The most distinctive residue at this site is a phenylalanine on one of the target's helices, a hydrophobic ring among lysines, arginines and glutamates. The target is a nucleotidyltransferase substrate binding protein from Piscirickettsia salmonis, and the binder is a 69-residue helical minibinder. Nothing here is measured in a lab, as both the structures and the outcomes come from computation.

Target sequence: MTQNQNRPRWVESLENYSKALDSLNKVVELSQQKTLSEFERDSLIKRFEFTYEEAVKTLTRYLEYEGHHDLKGSRTAFRRGVKINLLTDGQDWMDMIECRNAGAHNYSDVKAEKISEKVLNTFYPMLVDFKKKLSDLMEDKG

Starting binder: DDELYGLSYPEIESLYISSQSFLFPILDELVAAADNEEAARAVKAIFDEKKAPFERVRDVDNYKDSLQQ

Structure prediction before any mutation:
């Protein structure tokens, strides 16, 4: 299938971000019905990691599309996003980096519970809001 | 190990993109198996094995962040 070569890379990345967010949403909705078991919580944390990675990639590609250069890592991208009013909760975005890193290896059940609580209460709503903002930008720019 | 350090940014990004869709069904299986500890641990082991190459993308991102101080 031939892709439209004029479609910005951040729009392609937004599609992957949306798919990852949909996957994360499934377990977020489950958490509203029951207390998550150990393995359901593990799945939630892993889906958060994917969604985070896709969000950062999309942010970076959007900023590059808008002419921002020298974006080397997640913190640089978040600082720039806040500076141009694309992101509003700078410290919470920085905290996501720590939670993404904490979810990489074998952790105690207590640590996994704390990570999942932050995902459910803070990070998931932020990821939803950011995806919505990017979707609105995509439709306005057409 | 330093293997990921030798990869170019386009190579890392290509690897990252190419694997996303196949991992989501495994995470769905993990939730479906959650009431059976032995089955859930087996599914988790499969996920961890297939996810392992993408952990290096995170390591590169953290390294790049340390250079921005």
């Amino acid at each position: 299938m031939t892709q439209n070569q004029n479609r910005p890379r951040w729009v392609e990345s937004l599609e992957n971000y949306s798919k990852a967010l949909d996957s994360l949403n499934k377990v977020v909705e489950l958490s509203q019905q029951k207390t998550l078991s150990e393995f359901e919580r593990d799945s939630l944390i892993k889906r958060f990691e994917f969604t985070y990675e896709e969000a950062v990639k999309t942010l970076t590609r959007y900023l590059e599309y808008e002419g921002h250069h020298d974006l080397k890592g997640s913190r640089t991208a978040f600082r720039r996003g806040v500076k141009i009013n694309l992101l509003t909760d700078g410290q919470d975005w920085m905290d996501m980096i720590e939670c993404r890193n904490a979810g990489a290896h074998n952790y105690s059940d207590v640590k996994a519970e704390k990570i999942s609580e932050k995902v459910l209460n803070t990070f998931y709503p932020m990821l939803v809001d950011f995806k919505k903002k990017l979707s609105d930008l995509m439709e306005d720019k057409g | 190990d330093d293997e990921l350090y030798g990869l170019s940014y386009p190579e890392i990004e290509s690897l990252y993109i190419s694997s996303q869709s196949f991992l989501f069904p495994i995470l769905d299986e993990l939730v479906a198996a959650a009431d059976n500890e032995e089955a859930a641990r087996a599914v988790k082991a499969i996920f961890d094995e297939k996810k392992a190459p993408f952990e290096r993308v995170r390591d590169v991102d953290n390294y790049k962040d340390s250079l921005q101080q």

That phenylalanine is the target's F50, and the binder's second and third helices both lie against it. The site runs from the target's F39 at one end to R9 and R61 at the other. Each candidate makes one swap in the reference, meaning the best design so far.

## Candidate 1: D28G

The binder with D28G is predicted to underperform the reference by a wide margin. D28, on the binder's second helix, forms salt bridges with the target's K26 and R47. With glycine there, the complex cannot be placed reliably. Glycine removes the charge and also tends to destabilize helices, so either could be responsible.

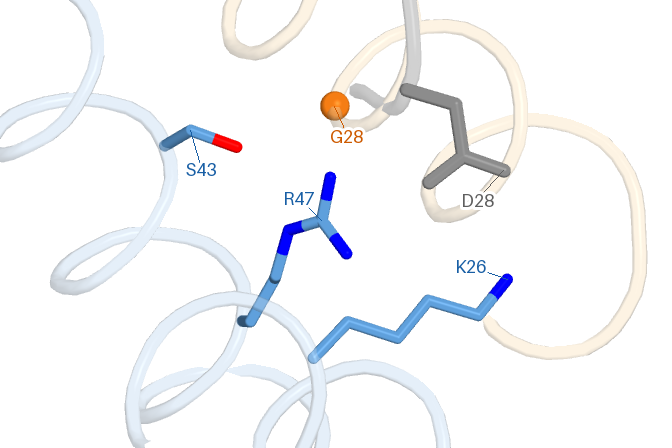
D28G laid onto the earlier pose near target K26, S43 and R47, with the old side chain in gray, the new one in orange and the target's residues in blue. Throughout, dashed lines are the polar contacts of just the one model drawn; the text goes by what most predictions agree on, which may be fewer bonds.

## Candidate 2: D28Q

Set against the reference, D28Q comes out far worse in predicted binding. Glutamine suits a helix and can hydrogen bond, but it cannot replace aspartate's salt bridges to the target's K26 and R47. No dependable binding mode emerges, which points toward the missing charge.

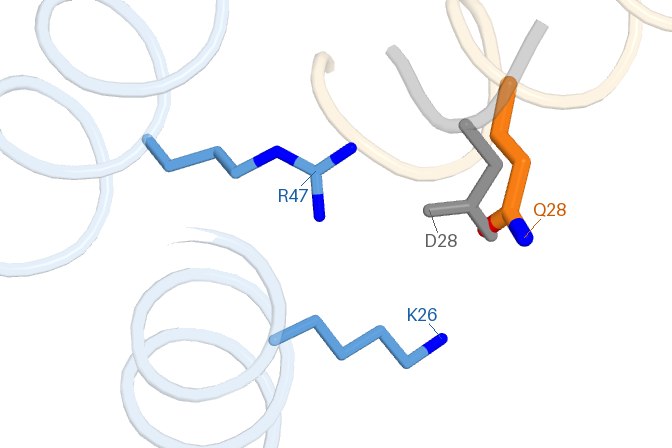
D28Q laid onto the earlier pose, beside target K26 and R47.

## Candidate 3: D28T

In the D28T variant, modelled recognition of the target is much poorer. Threonine is close to aspartate in size, but offers the target's K26 and R47 only a neutral hydroxyl, and the binder's placement is again uncertain. A small polar side chain apparently is not enough.

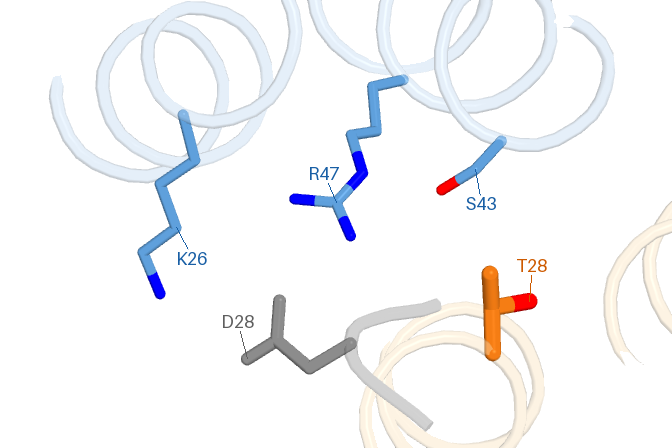
D28T laid onto the earlier pose, with target K26, S43 and R47.

## Candidate 4: L27Y

The complex with L27Y is predicted to be far looser than with the reference. The binder's L27, also on the second helix, nestles against the target's K46, R47 and F50, with hydrogen bonds involving backbone to S43 and R47. The tyrosine variant gives no trustworthy arrangement. A long, rigid ring with a polar tip probably fits badly where leucine sits.

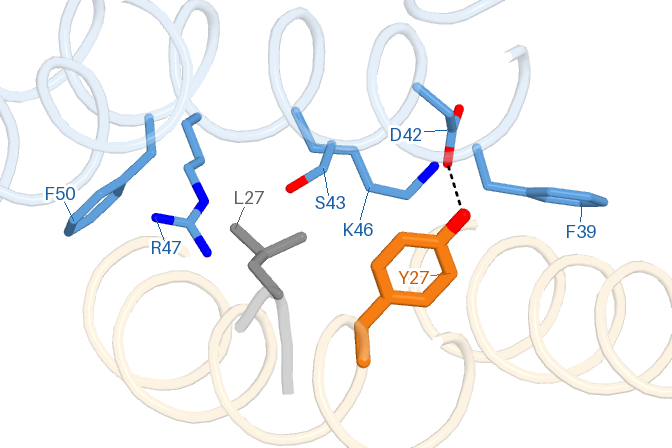
L27Y among target F39, D42, S43, K46, R47 and F50.

## Candidate 5: F24L

If the binder takes on F24L, its engagement with the target is expected to improve. F24, on the second helix, rests against the target's K19, A20, S23 and F50. Leucine keeps these apart from A20, and the binder shifts.

Hydrogen bonds involving backbone now link binder Y16 and S18 to target K57, and binder I17 to target R61. In exchange, binder E13 loses its salt bridge to R61, and binder L23 and L27 come off F50. The smaller side chain may let the helix settle more comfortably, though the shift makes the cause hard to pin down. F24L is carried forward.

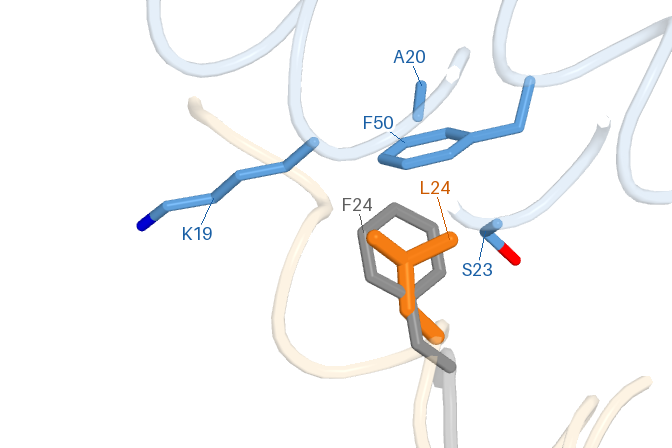
F24L with target K19, A20, S23 and F50.

## Candidate 6: D61F

Introducing D61F is predicted to raise binding. D61, late in the binder's third helix, touches and hydrogen bonds to the target's S74. Phenylalanine lies against the target's K57 instead, whose long hydrocarbon stem can make a good partner for a ring.

The binder moves again. Its Y16 and Q20 hydrogen bond to target E54 and its L23 returns to F50, while the backbone bonds gained in the previous candidate disappear. The benefit may come from this reseating as much as from the ring. The reference now carries F24L and D61F.

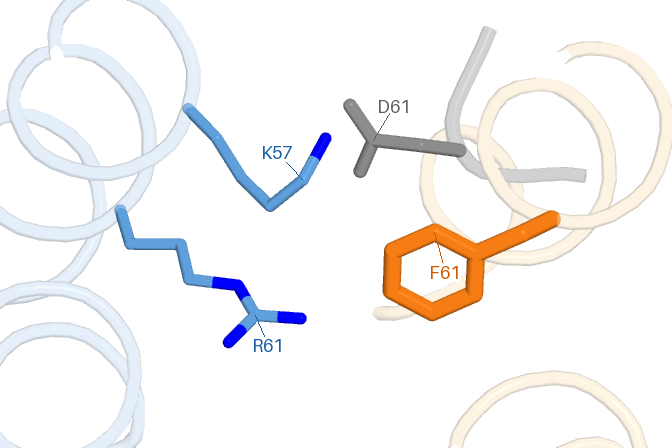
D61F near target K57 and R61, with the old binder laid onto the new pose.

## Candidate 7: E13D

The binder with E13D is predicted to fall well short of the reference. In the current pose, E13 on the second helix forms a salt bridge with target R61 but sits near the like-charged target E12. Aspartate escapes E12 and pairs with both K57 and R61, which looks attractive locally.

Elsewhere, binder I17 gains a contact with target N16, but the hydrogen bonds from binder Y16 to target E54 and from binder N62 to target K57 go. Binder V31 leaves target E40, and binder D65 ends up near the like-charged target E64. These changes may outweigh the new salt bridge, and aspartate is also a poorer helix former.

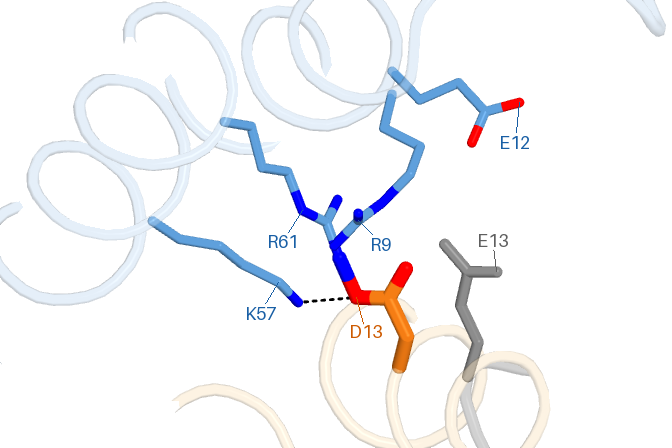
E13D with target R9, E12, K57 and R61.

## Candidate 8: S21D

Compared with the reference, S21D comes out ahead in predicted binding. S21, on the binder's second helix, has no consistent contact with the target. Aspartate forms a salt bridge with the target's K19, with no other contact changes apparent. The likely explanation is that an idle position picks up a charged partner at little cost. S21D joins F24L and D61F in the reference.

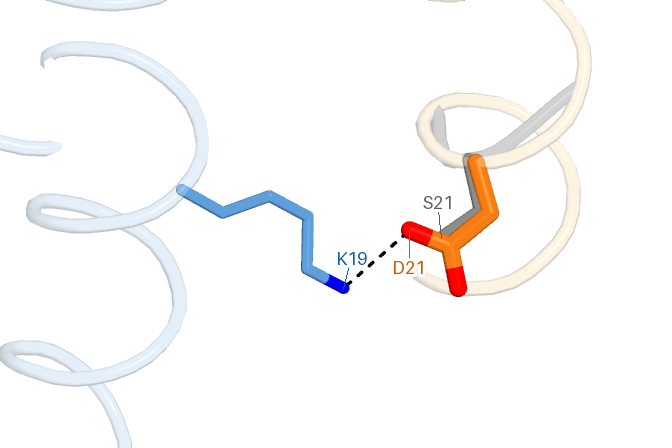
S21D beside target K19.

## Candidate 9: F47H

With F47H, predicted recognition of the target drops sharply. F47, on the binder's third helix, lies against the target's F50 and K46. With histidine, no reliable complex emerges. Its ring is smaller and much more polar, so it is probably a poor cover for this hydrophobic patch.

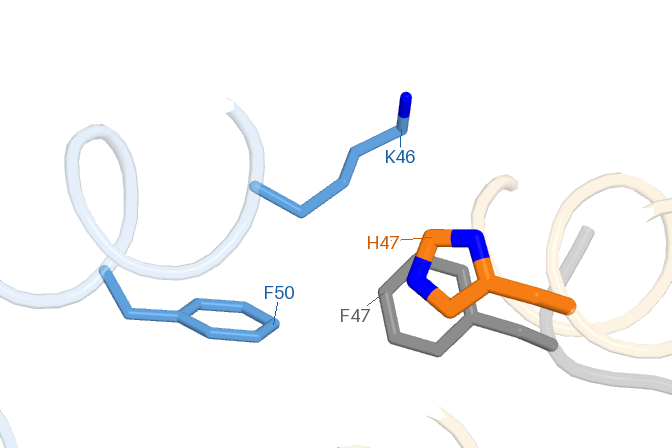
F47H with target K46 and F50.

## Candidate 10: L27Q

The complex with L27Q is modelled as looser than with the reference. Glutamine touches and hydrogen bonds to the target's S43 and keeps the backbone bond to R47, but gives up leucine's packing against K46, R47 and F50. Binder Y16 also loses its packing against target E54, as does binder L30 against S43. The predicted penalty is milder than with tyrosine, perhaps because glutamine is flexible, but both results suggest this spot favors a compact hydrophobic side chain.

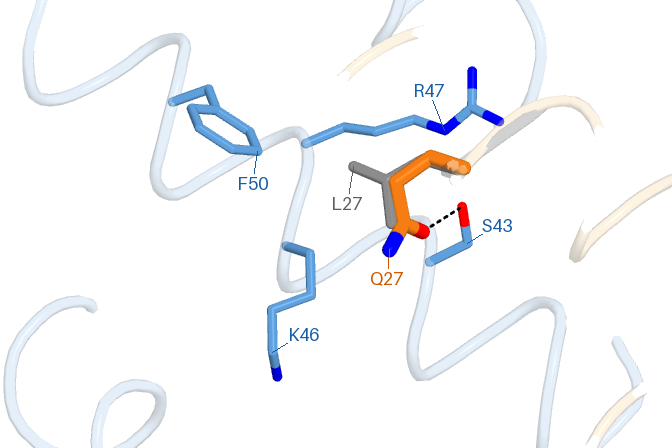
L27Q with target S43, K46, R47 and F50.

## Candidate 11: L23N

If the binder takes on L23N, its engagement is expected to be severely impaired. L23, on the second helix, is part of the nonpolar cover over the target's F50. With asparagine, the binder has no well-defined placement. A short amide likely offers the ring little, and it is less at home in a helix than leucine.

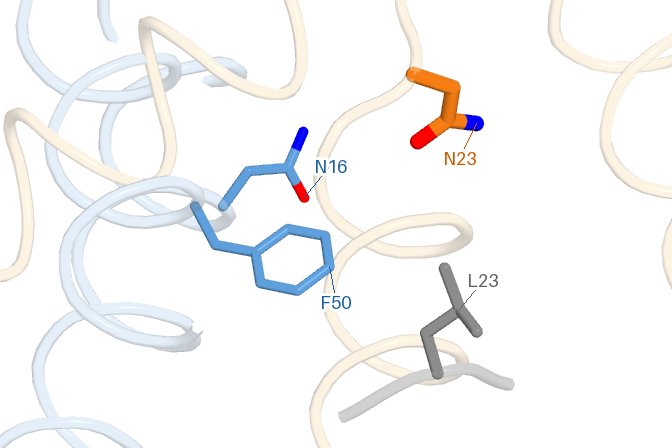
L23N laid onto the earlier pose, with target N16 and F50.

## Candidate 12: F47Y

Introducing F47Y is predicted to lower binding greatly. Tyrosine still touches the target's K46 but loses phenylalanine's contact with F50. Binder Y16 stops packing against target E54, binder L24 leaves target K19, and binder K51 loses its salt bridge to target E49. The only addition is a hydroxyl, so together with the histidine result, this suggests that the ring here needs to be wholly nonpolar.

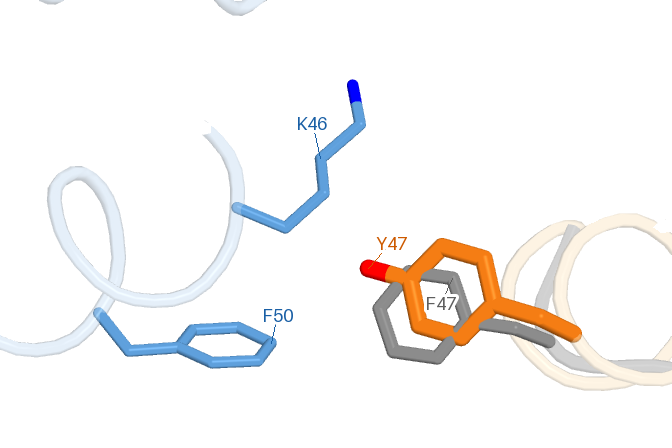
F47Y with target K46 and F50.

## Candidate 13: A40H

The binder with A40H is predicted to trail the reference badly. A40, early in the third helix, sits against the target's F39. With histidine, the way the two proteins meet becomes uncertain. Alanine's methyl group permits a close approach, and a bulky, polar ring probably obstructs it.

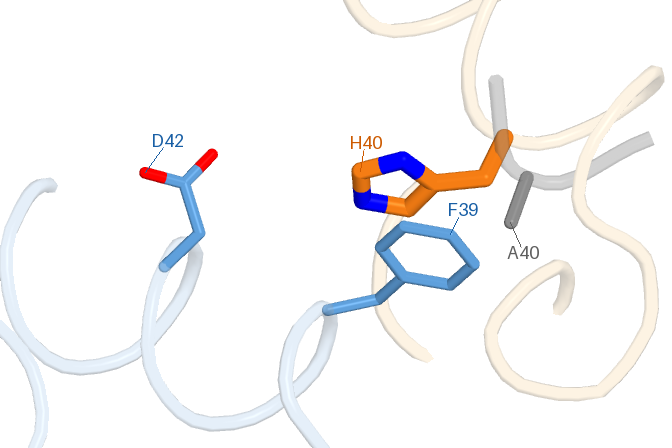
A40H with target F39 and D42.

## Candidate 14: Y9A

Measured only by prediction, Y9A ranks far below the reference. Y9, near the start of the binder's second helix, hydrogen bonds to the target's R61, whereas alanine makes no lasting contact.

Binder Y16 also loses its hydrogen bond and packing with target E54. There are some compensations: binder Q20 bonds to the backbone of target N16, binder L24 touches target S23, and binder E13 moves clear of target E12. They appear insufficient, so Y9 may help hold this end of the helix in position.

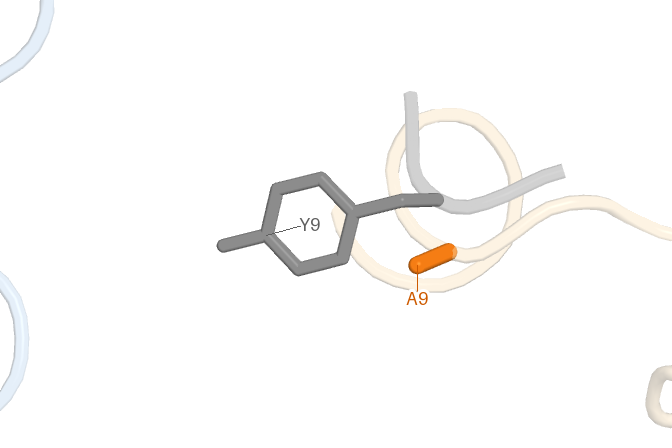
Y9A, with the old binder laid onto the new pose and no target residue close enough to be drawn.

## Candidate 15: D28Y

In the D28Y variant, computed recognition of the target is much weaker. Tyrosine could in principle lie along a lysine or arginine, but when it replaces the salt bridges to the target's K26 and R47, no credible binding mode results. Glycine, glutamine, threonine and tyrosine differ widely in size and shape, so their shared lack of negative charge is the simplest explanation.

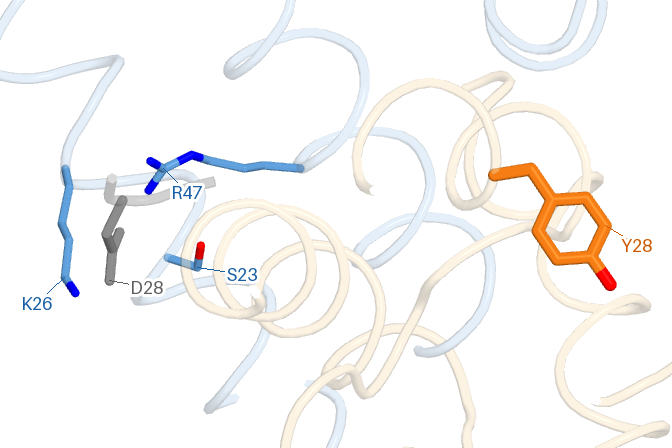
D28Y laid onto the earlier pose, with target S23, K26 and R47.

## Candidate 16: R58Y

The complex with R58Y is predicted to be much looser than with the reference. R58, on the binder's third helix, lies against the target's E53 and near the like-charged R100. Tyrosine removes that repulsion and reaches the target's F50, but the binder shifts. Its Q20 and F54 lose contact with F50 and its Y9 loses the bond to target R61, while its L24 gains a contact with target S23. The new ring seems to displace existing partners of F50.

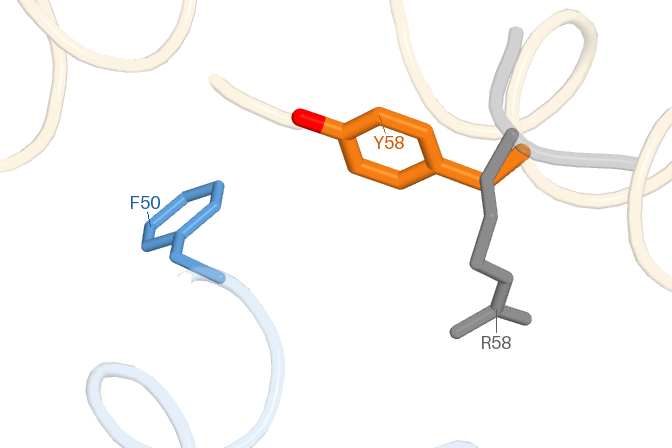
R58Y near target F50, with the old binder laid onto the new pose.

## What the predictions favor

The best design overall is candidate 8, which combines F24L, D61F and S21D. It is predicted to bind far better than the starting binder, and its interface is modelled with confidence.

Final binder: DDELYGLSYPEIESLYISSQDFLLPILDELVAAADNEEAARAVKAIFDEKKAPFERVRDVFNYKDSLQQ

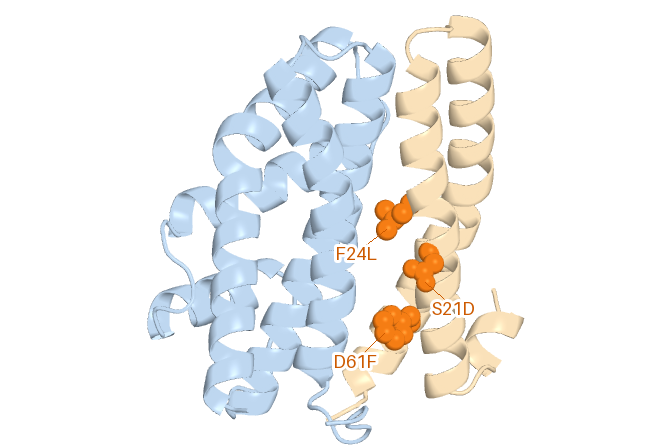
The whole final complex, with the target in pale blue, the binder in pale orange and the side chains that differ from the start as orange spheres.

The predictions favor a nonpolar cluster around the target's F50, with leucines at binder positions 23, 24 and 27 and phenylalanine at 47, joined by the untested F54. Leucine does better than phenylalanine at 24. Against the target's F39, alanine is preferred to histidine at binder position 40, probably because space is tight.

Around that core, they favor aspartate at binder position 28, facing target K26 and R47, and at 21, facing target K19. Toward the far end, they prefer phenylalanine at binder position 61 against target K57, tyrosine at 9 reaching target R61, glutamate over aspartate at 13, and arginine over tyrosine at 58. Binder Y16's contact with target E54 also looks worth protecting, since it is weakened in several candidates that fare worse.

The changes to avoid, on these predictions, are neutral residues at binder position 28, polar groups at 23, 27 or 47, and added bulk at 27 or 40. A new salt bridge or aromatic contact is also a poor bargain when it costs contacts elsewhere along the helices.